Designing a minibinder against a PaaI family thioesterase

A phenylalanine on a loop is the landmark of this site, a large aromatic ring beside a stretch of helices and a short strand. It belongs to our target, a PaaI family thioesterase from Alphaproteobacteria. All the structures and binding effects we discuss are computed, and nothing has been measured.

The target sequence is: MEQNTDILAVINAHLQAVPHVAEMGIRLVAIGRDWAELALPYDERFVAYEETGVLAGGAVFSLVDTAAGMAVFARMRQFEPIATLDLRLDYLRAAERDRPLMARMECYRMTRSIAFVRGSAHHPDGPVIAHATGTFMRAAPPPGRKEAAEQEGKRP

Our 64-residue binder starts as: SKMTLEEFLKEFDKIIEEVKNGGDLKEITKKAYKLAKELSESGYEEYALSMLVEFAIEIQEKQQ

Predicted complex (target, then binder):
Amino acid sequence: MEQNTDILAVINAHLQAVPHVAEMGIRLVAIGRDWAELALPYDERFVAYEETGVLAGGAVFSLVDTAAGMAVFARMRQFEPIATLDLRLDYLRAAERDRPLMARMECYRMTRSIAFVRGSAHHPDGPVIAHATGTFMRAAPPPGRKEAAEQEGKRP
Amino acid sequence: SKMTLEEFLKEFDKIIEEVKNGGDLKEITKKAYKLAKELSESGYEEYALSMLVEFAIEIQEKQQ
């Protein structure tokens, strides 16, 4: 438990090397074998309408896309580059003012070339703000990792 | 000295193997953090992130 907290802090430090992640304050909260949970703190800069405090759809999208990429990394037994192919968000309602937004994404299927993700953006105790589904492209493993990948045998 | 990406990944594979073989997790973690830092400094930031995620999951599974 103690080492897990330290590792998450190190991962978050490396996430800050991504400019939009650092600027938005997106952070990894938890990660498992095929899923990741990230948080976006409330920030008035992300508000689309000052009267209501409604978050811009782009901020929600960025949180979900980051969470989904982390979920794909979690499921890969291979050290590979990935890129978003498509990501669709169904926005159900506006995010609430002065509350953090969470995204929990799962990589639920993986082929040789494509990783499939699903999840939601939501407040910690609800409600759900958006449902998400998407796909990521997997690149070929870099040289020197092919034999490890062939030995893993855990890909779907 | 500057390592190639291939050399970085071989070193990471050794780190994962040490975790699986029951090595000293404190020492192994230091190696992993150093390797991730060097990888990031060499311009392979996405690889550094992916490596740390894989390491975190291996540590979590080892400690269950």
């Amino acid at each position: 438990m103690e080492q897990n907290t330290d590792i998450l802090a190190v991962i978050n430090a490396h996430l800050q090397a991504v400019p939009h992640v650092a600027e938005m304050g997106i952070r990894l909260v938890a990660i498992g074998r095929d899923w990741a949970e990230l948080a976006l703190p409330y920030d008035e800069r992300f508000v689309a309408y000052e009267e209501t405090g409604v978050l811009a759809g782009g901020a929600v999208f960025s949180l979900v896309d980051t969470a989904a990429g982390m979920a794909v990394f979690a499921r890969m037994r291979q050290f590979e580059p990935i890129a978003t192919l498509d990501l669709r968000l169904d926005y159900l309602r506006a995010a609430e003012r002065d509350r953090p937004l969470m995204a929990r994404m799962e990589c639920y299927r993986m082929t040789r070339s494509i990783a499939f993700v699903r999840g939601s953006a939501h407040h910690p105790d609800g409600p759900v703000i958006a449902h998400a589904t998407g796909t990521f492209m997997r690149a070929a493993p870099p040289p020197g990792r092919k034999e490890a990948a062939e030995q893993e045998g855990k890909r779907p | 000295s500057k390592m190639t990406l291939e050399e970085f990944l071989k070193e990471f594979d050794k780190i994962i193997e040490e975790v699986k073989n029951g090595g000293d997790l404190k020492e192994i973690t230091k190696k992993a953090y150093k390797l991730a830092k060097e990888l990031s400094e060499s311009g392979y930031e996405e690889y550094a992130l992916s490596m740390l995620v894989e390491f975190a999951i291996e540590i979590q599974e080892k400690q269950q």

The landmark is the target's Phe79. The binder's third helix runs past it, meeting Phe73 and Ala74, and also Ile7, Ile11 and His14 on the target's first helix. Each variant is compared with the parent sequence, meaning the best design so far.

We begin with S42D and S50G, which together are predicted to strengthen binding. Position 42, in the binder's second helix, has no lasting target contact as serine or aspartate. Ser50, in the third, rests against the target's Phe73 and Phe79, which glycine only grazes. Meanwhile the binder's Glu54 gains a hydrogen bond to the Phe79 backbone. Removing a side chain may let the helix settle closer, though neither change is tested alone. Both enter the parent sequence.

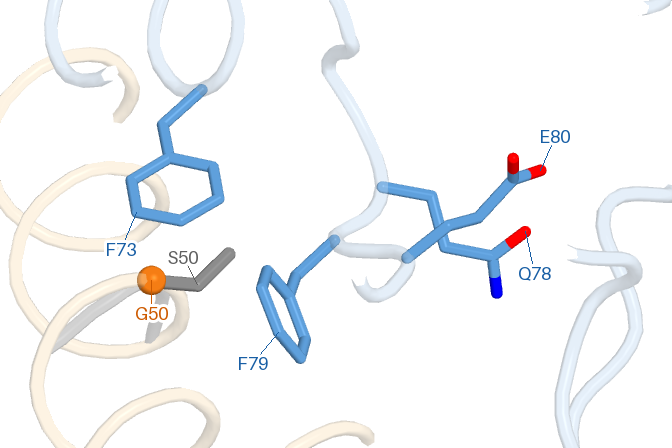
S50G beside the target's Phe73 and Phe79, with the old side chain gray, the new one orange and target residues blue. These views use one predicted model apiece and draw its polar contacts as dashes; a bond that most other predictions lack is treated as absent in the text.

E45L with G50L is predicted to weaken binding. In the third helix, Leu45 adds the target's His14 to the Ala17 contact that glutamate makes, and Leu50 restores contact with Phe73 and Phe79. But the binder's first helix loses touch with the target's tail. Leucine at 50 may hold the partners apart, although either change could be responsible.

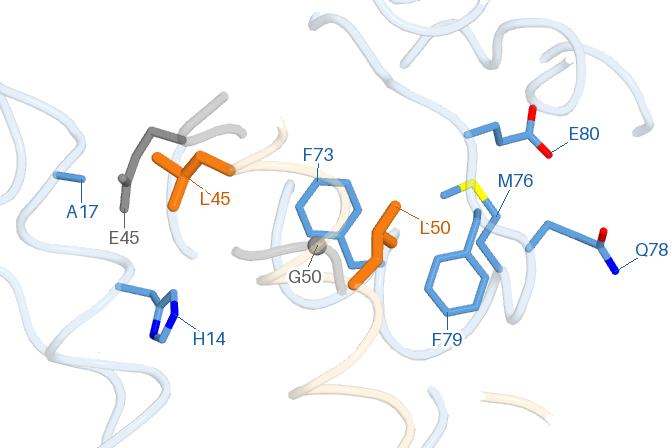
G50L and E45L with the target's His14, Ala17, Phe73 and Phe79.

E46M leaves predicted binding about the same. The binder's Glu46 lies against the target's Phe73, Phe79 and Pro81 and hydrogen-bonds to the Ile82 backbone. Methionine keeps only Phe73, so the other contacts appear dispensable. With no gain, the parent sequence stays.

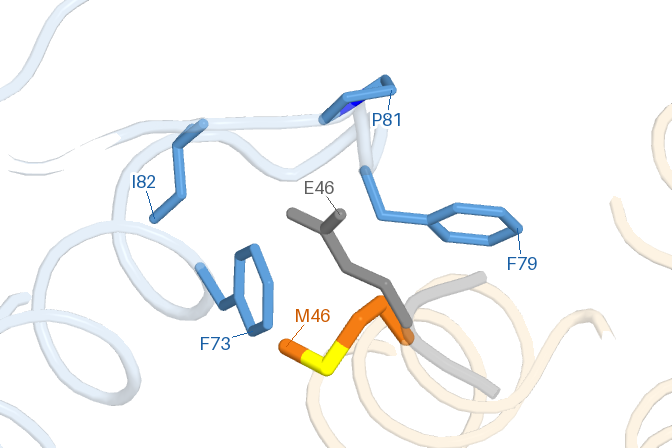
E46M near the target's Phe73, Phe79, Pro81 and Ile82.

With E45P, the prediction is weaker binding. The binder's Glu45 leans on the target's Ala17, which proline hardly reaches, and neighboring Glu46 loses Phe73. Proline restricts the backbone and may reshape the start of the third helix.

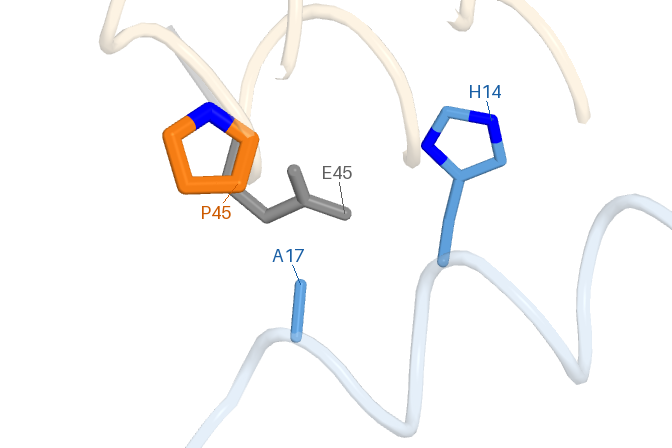
E45P opposite the target's His14 and Ala17.

Pairing E46R with Q60I is predicted to impair binding. Arg46 merely brushes the target's two phenylalanines and gives up the Ile82 hydrogen bond. Farther along the helix, isoleucine cannot make Gln60's hydrogen bond to the target's Ile31 backbone. Since methionine is tolerated at 46, we might suspect position 60, but arginine's positive charge is another candidate.

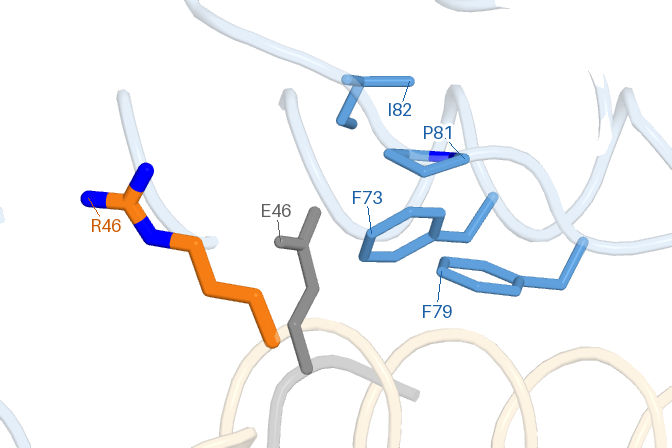
E46R beside the target's Phe73, Phe79, Pro81 and Ile82.

For E54Q, predicted binding is essentially unchanged. The binder's Glu54 touches the target's Arg77 and Gln78 and forms a salt bridge with Arg145. Glutamine loses these, but keeps the Phe79 backbone hydrogen bond and lies against that residue. The negative charge seems unnecessary here, and we keep the parent sequence.

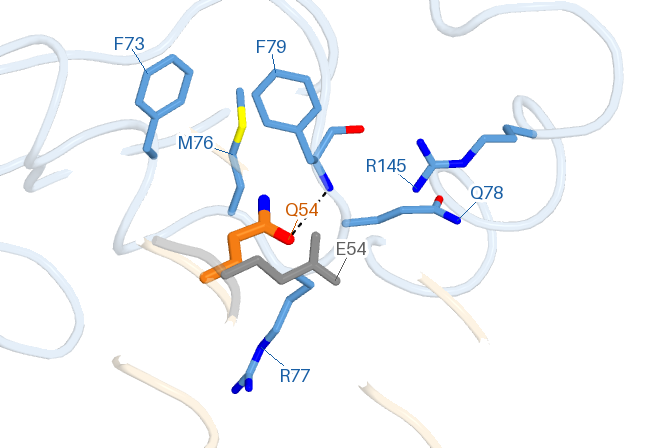
E54Q among the target's Arg77, Gln78, Phe79 and Arg145.

A36I, in the second helix, is predicted to weaken binding. Alanine and isoleucine both just skim the target's His14. Elsewhere, the binder's Tyr33 loses its hydrogen bond to the target's Ile7 backbone, and Glu61 its salt bridge with Arg77. The branched side chain may disturb how the binder's helices fit together while adding nothing to the interface.

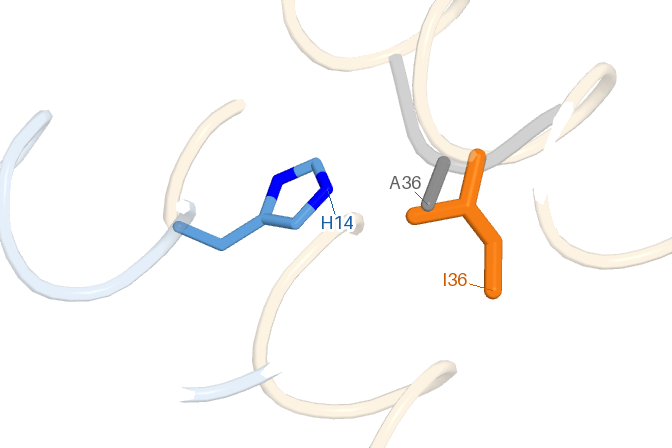
A36I near the target's His14.

E54S makes little difference to predicted binding and is not kept. Serine trades the glutamate's contacts for a hydrogen bond to the target's Phe73 backbone, again suggesting a tolerant position. The binder's Tyr33 loses its hydrogen bond here too, so that loss alone is a poor explanation for weaker binding.

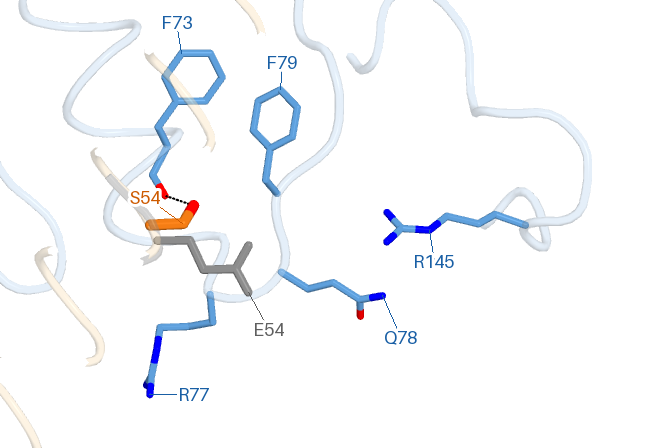
E54S with the target's Phe73, Arg77, Phe79 and Arg145.

A48M is predicted to impair binding severely. The binder's Ala48, in the third helix, scarcely meets the target's His14, whereas methionine presses against it. Contacts with the target's tail disappear. There is probably too little room for the longer side chain, and a new contact need not mean a better fit.

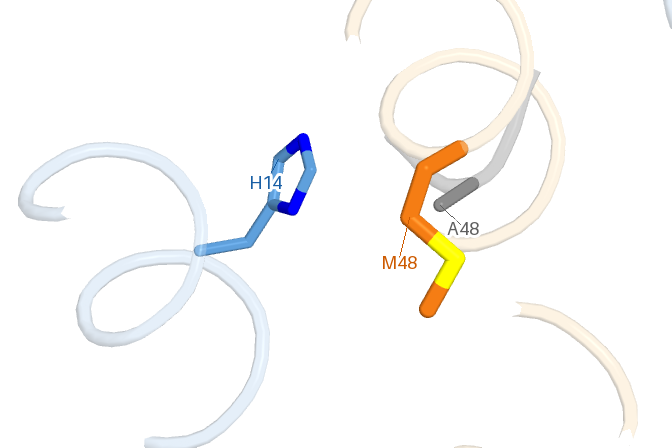
A48M facing the target's His14.

K26G and Y33L together are predicted to weaken binding sharply. Both lie in the second helix. Position 26 only grazes the target's Gln3, before and after. Tyr33 covers the target's Ile7 and Val10, while leucine retains just Val10. Losing the ring may uncover a hydrophobic patch, and glycine may loosen the helix, but we cannot separate these effects.

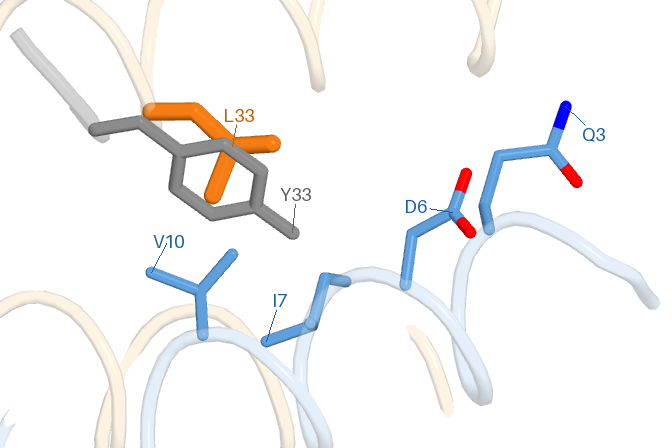
Y33L beside the target's Asp6, Ile7 and Val10.

For I57F, the prediction is much weaker binding. In the third helix, Ile57 sits against the target's Gly32, Arg33 and Ala74. Phenylalanine keeps these and adds Ile31, yet the binder's Tyr33 comes off Ile7 and Glu46 comes off Phe73. Glycine and alanine offer a shallow surface, so the ring plausibly shifts the whole binder.

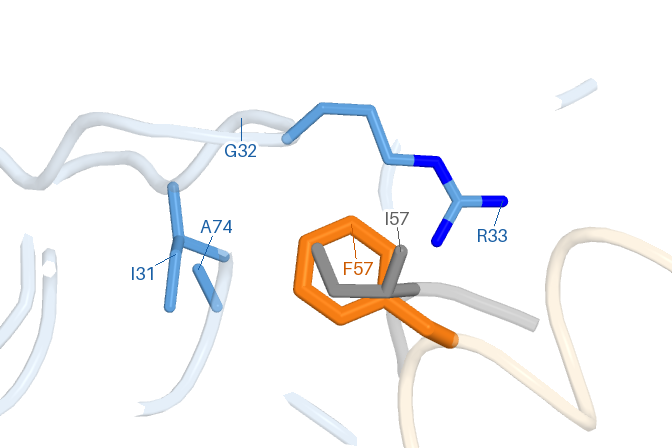
I57F against the target's Ile31, Gly32, Arg33 and Ala74.

One position earlier, A56L is predicted to improve binding. Alanine reaches only the target's Ile7, while leucine also reaches Asn4 and Ile11. The binder's Val53 now meets Ile11 as well, and Glu54 pairs with the target's Arg33 and Arg77. Leucine appears to fill hydrophobic space that alanine leaves empty. This single change joins the parent sequence.

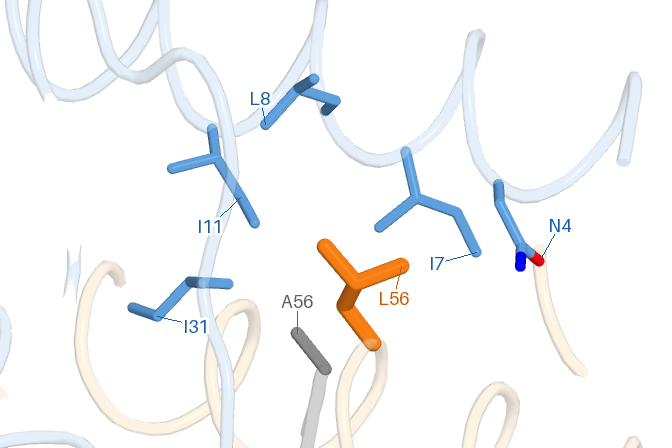
A56L among the target's Asn4, Ile7, Leu8, Ile11 and Ile31.

Combining D13Q with F55M is predicted to impair binding greatly. Asp13, in the binder's first helix, has a salt bridge with the target's Arg145, and glutamine finds no lasting partner. Met55 touches the target's Ile7 as Phe55 does, but the binder's Tyr33 loses that residue. The lost charge could matter, as could the lost ring, which may brace the second helix.

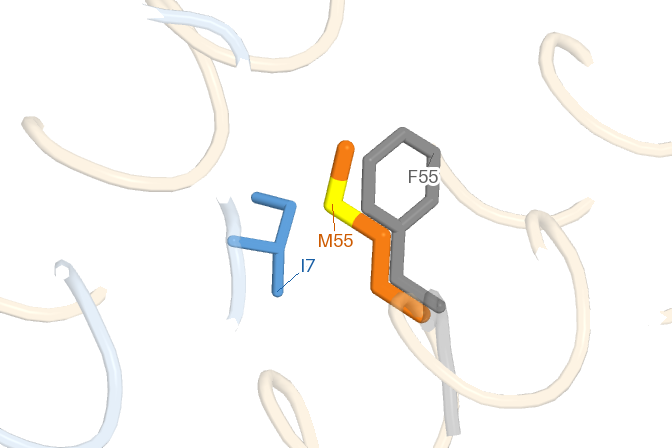
F55M next to the target's Ile7.

E46H with Y47E leaves predicted binding roughly level, so neither is kept. In this parent sequence, Glu46 makes only glancing contact with the target, as does histidine. Glu47 stays against the target's Phe79 without the tyrosine's hydrogen bond to its backbone, a bond that seems to matter little.

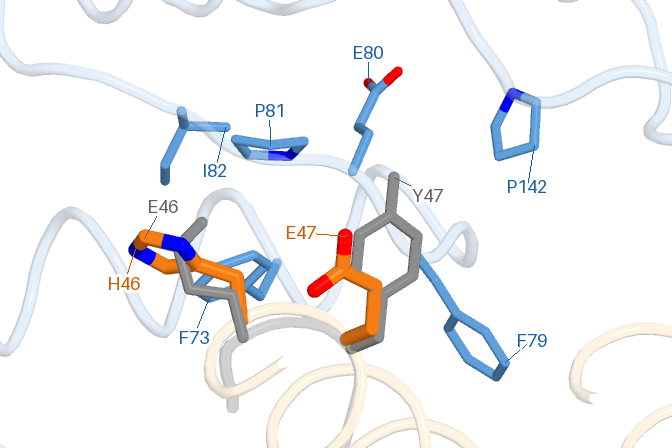
Y47E and E46H near the target's Phe73, Phe79 and Pro81.

L49I and E54V together are predicted to strengthen binding. Where the binder's Leu49 touches the target's Leu15, isoleucine also meets His14 and Met70. Val54 gives up the salt bridges with Arg33 and Arg77 and nestles against Arg77, Gln78 and Phe79. Closer nonpolar contact may outweigh these charge pairs, which are often weak near solvent. Neither change can take the credit alone, and both enter the parent sequence.

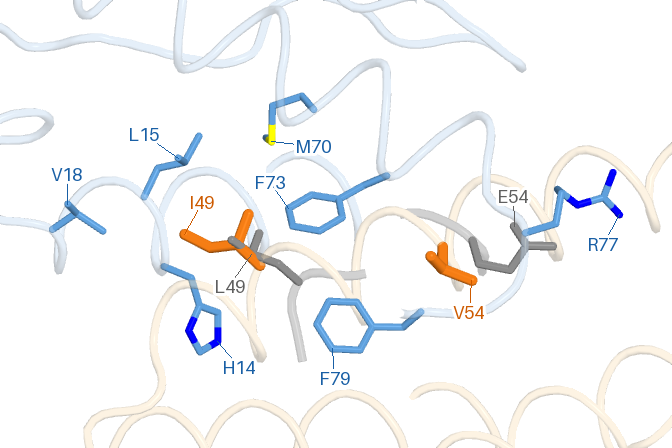
E54V and L49I with the target's His14, Leu15, Met70, Arg77 and Phe79.

Y47E with I59V has no clear effect on predicted binding. The binder's Glu47 keeps the target's Phe79 but loses Pro81, and Val59 touches Ile7 just as isoleucine does. Both third-helix positions seem to accept a smaller side chain, and the parent sequence stands.

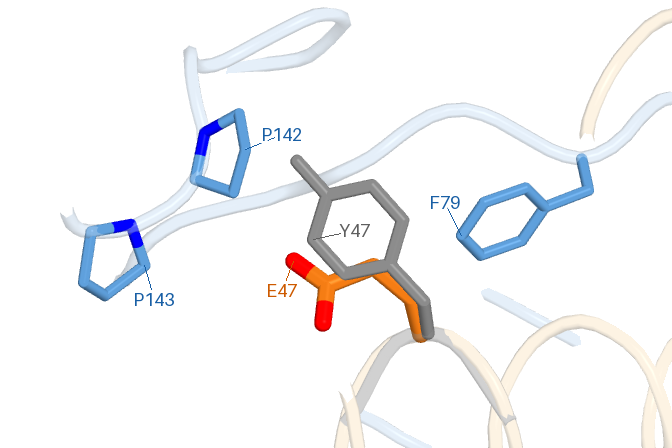
Y47E near the target's Phe79, Pro142 and Pro143, with the old binder overlaid on the new pose.

The best design overall therefore carries S42D, L49I, S50G, E54V and A56L. It is predicted to bind far more strongly than the starting design, and its interface is modelled with confidence.

Its sequence is: SKMTLEEFLKEFDKIIEEVKNGGDLKEITKKAYKLAKELSEDGYEEYAIGMLVVFLIEIQEKQQ

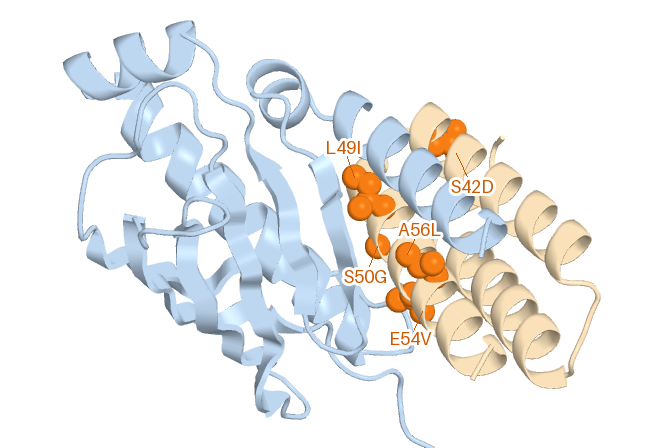
The final complex, with the target pale blue, the binder pale orange and side chains that differ from the start as orange spheres.

So what does this target want? The predictions favor a binder helix with closely fitted hydrophobic side chains. The clearest case is leucine at 56, against the target's Ile7, Leu8, Ile11 and Ile31. In the best model, the binder's Ile49, Leu52 and Val53 continue that surface across the target's Ile11, Leu15, Met70 and Phe73. Isoleucine at 57 suits the target's Gly32 and Ala74, and valine at 54 sits by Phe79, with glycine at 50 beside it. The support for 49, 50 and 54 comes from paired changes, as does the case for keeping the binder's Tyr33 and Phe55 over Ile7.

Around the edge, the model places the binder's Glu45 at the target's His14, and Glu58 and Glu61 at Arg77 and Arg33, while binder positions 46, 47 and 59 allow some variety. The predictions argue against proline at 45, a branched side chain at 36, and especially a long one at 48 or a ring at 57. They favor added bulk only where the target appears to have room for it.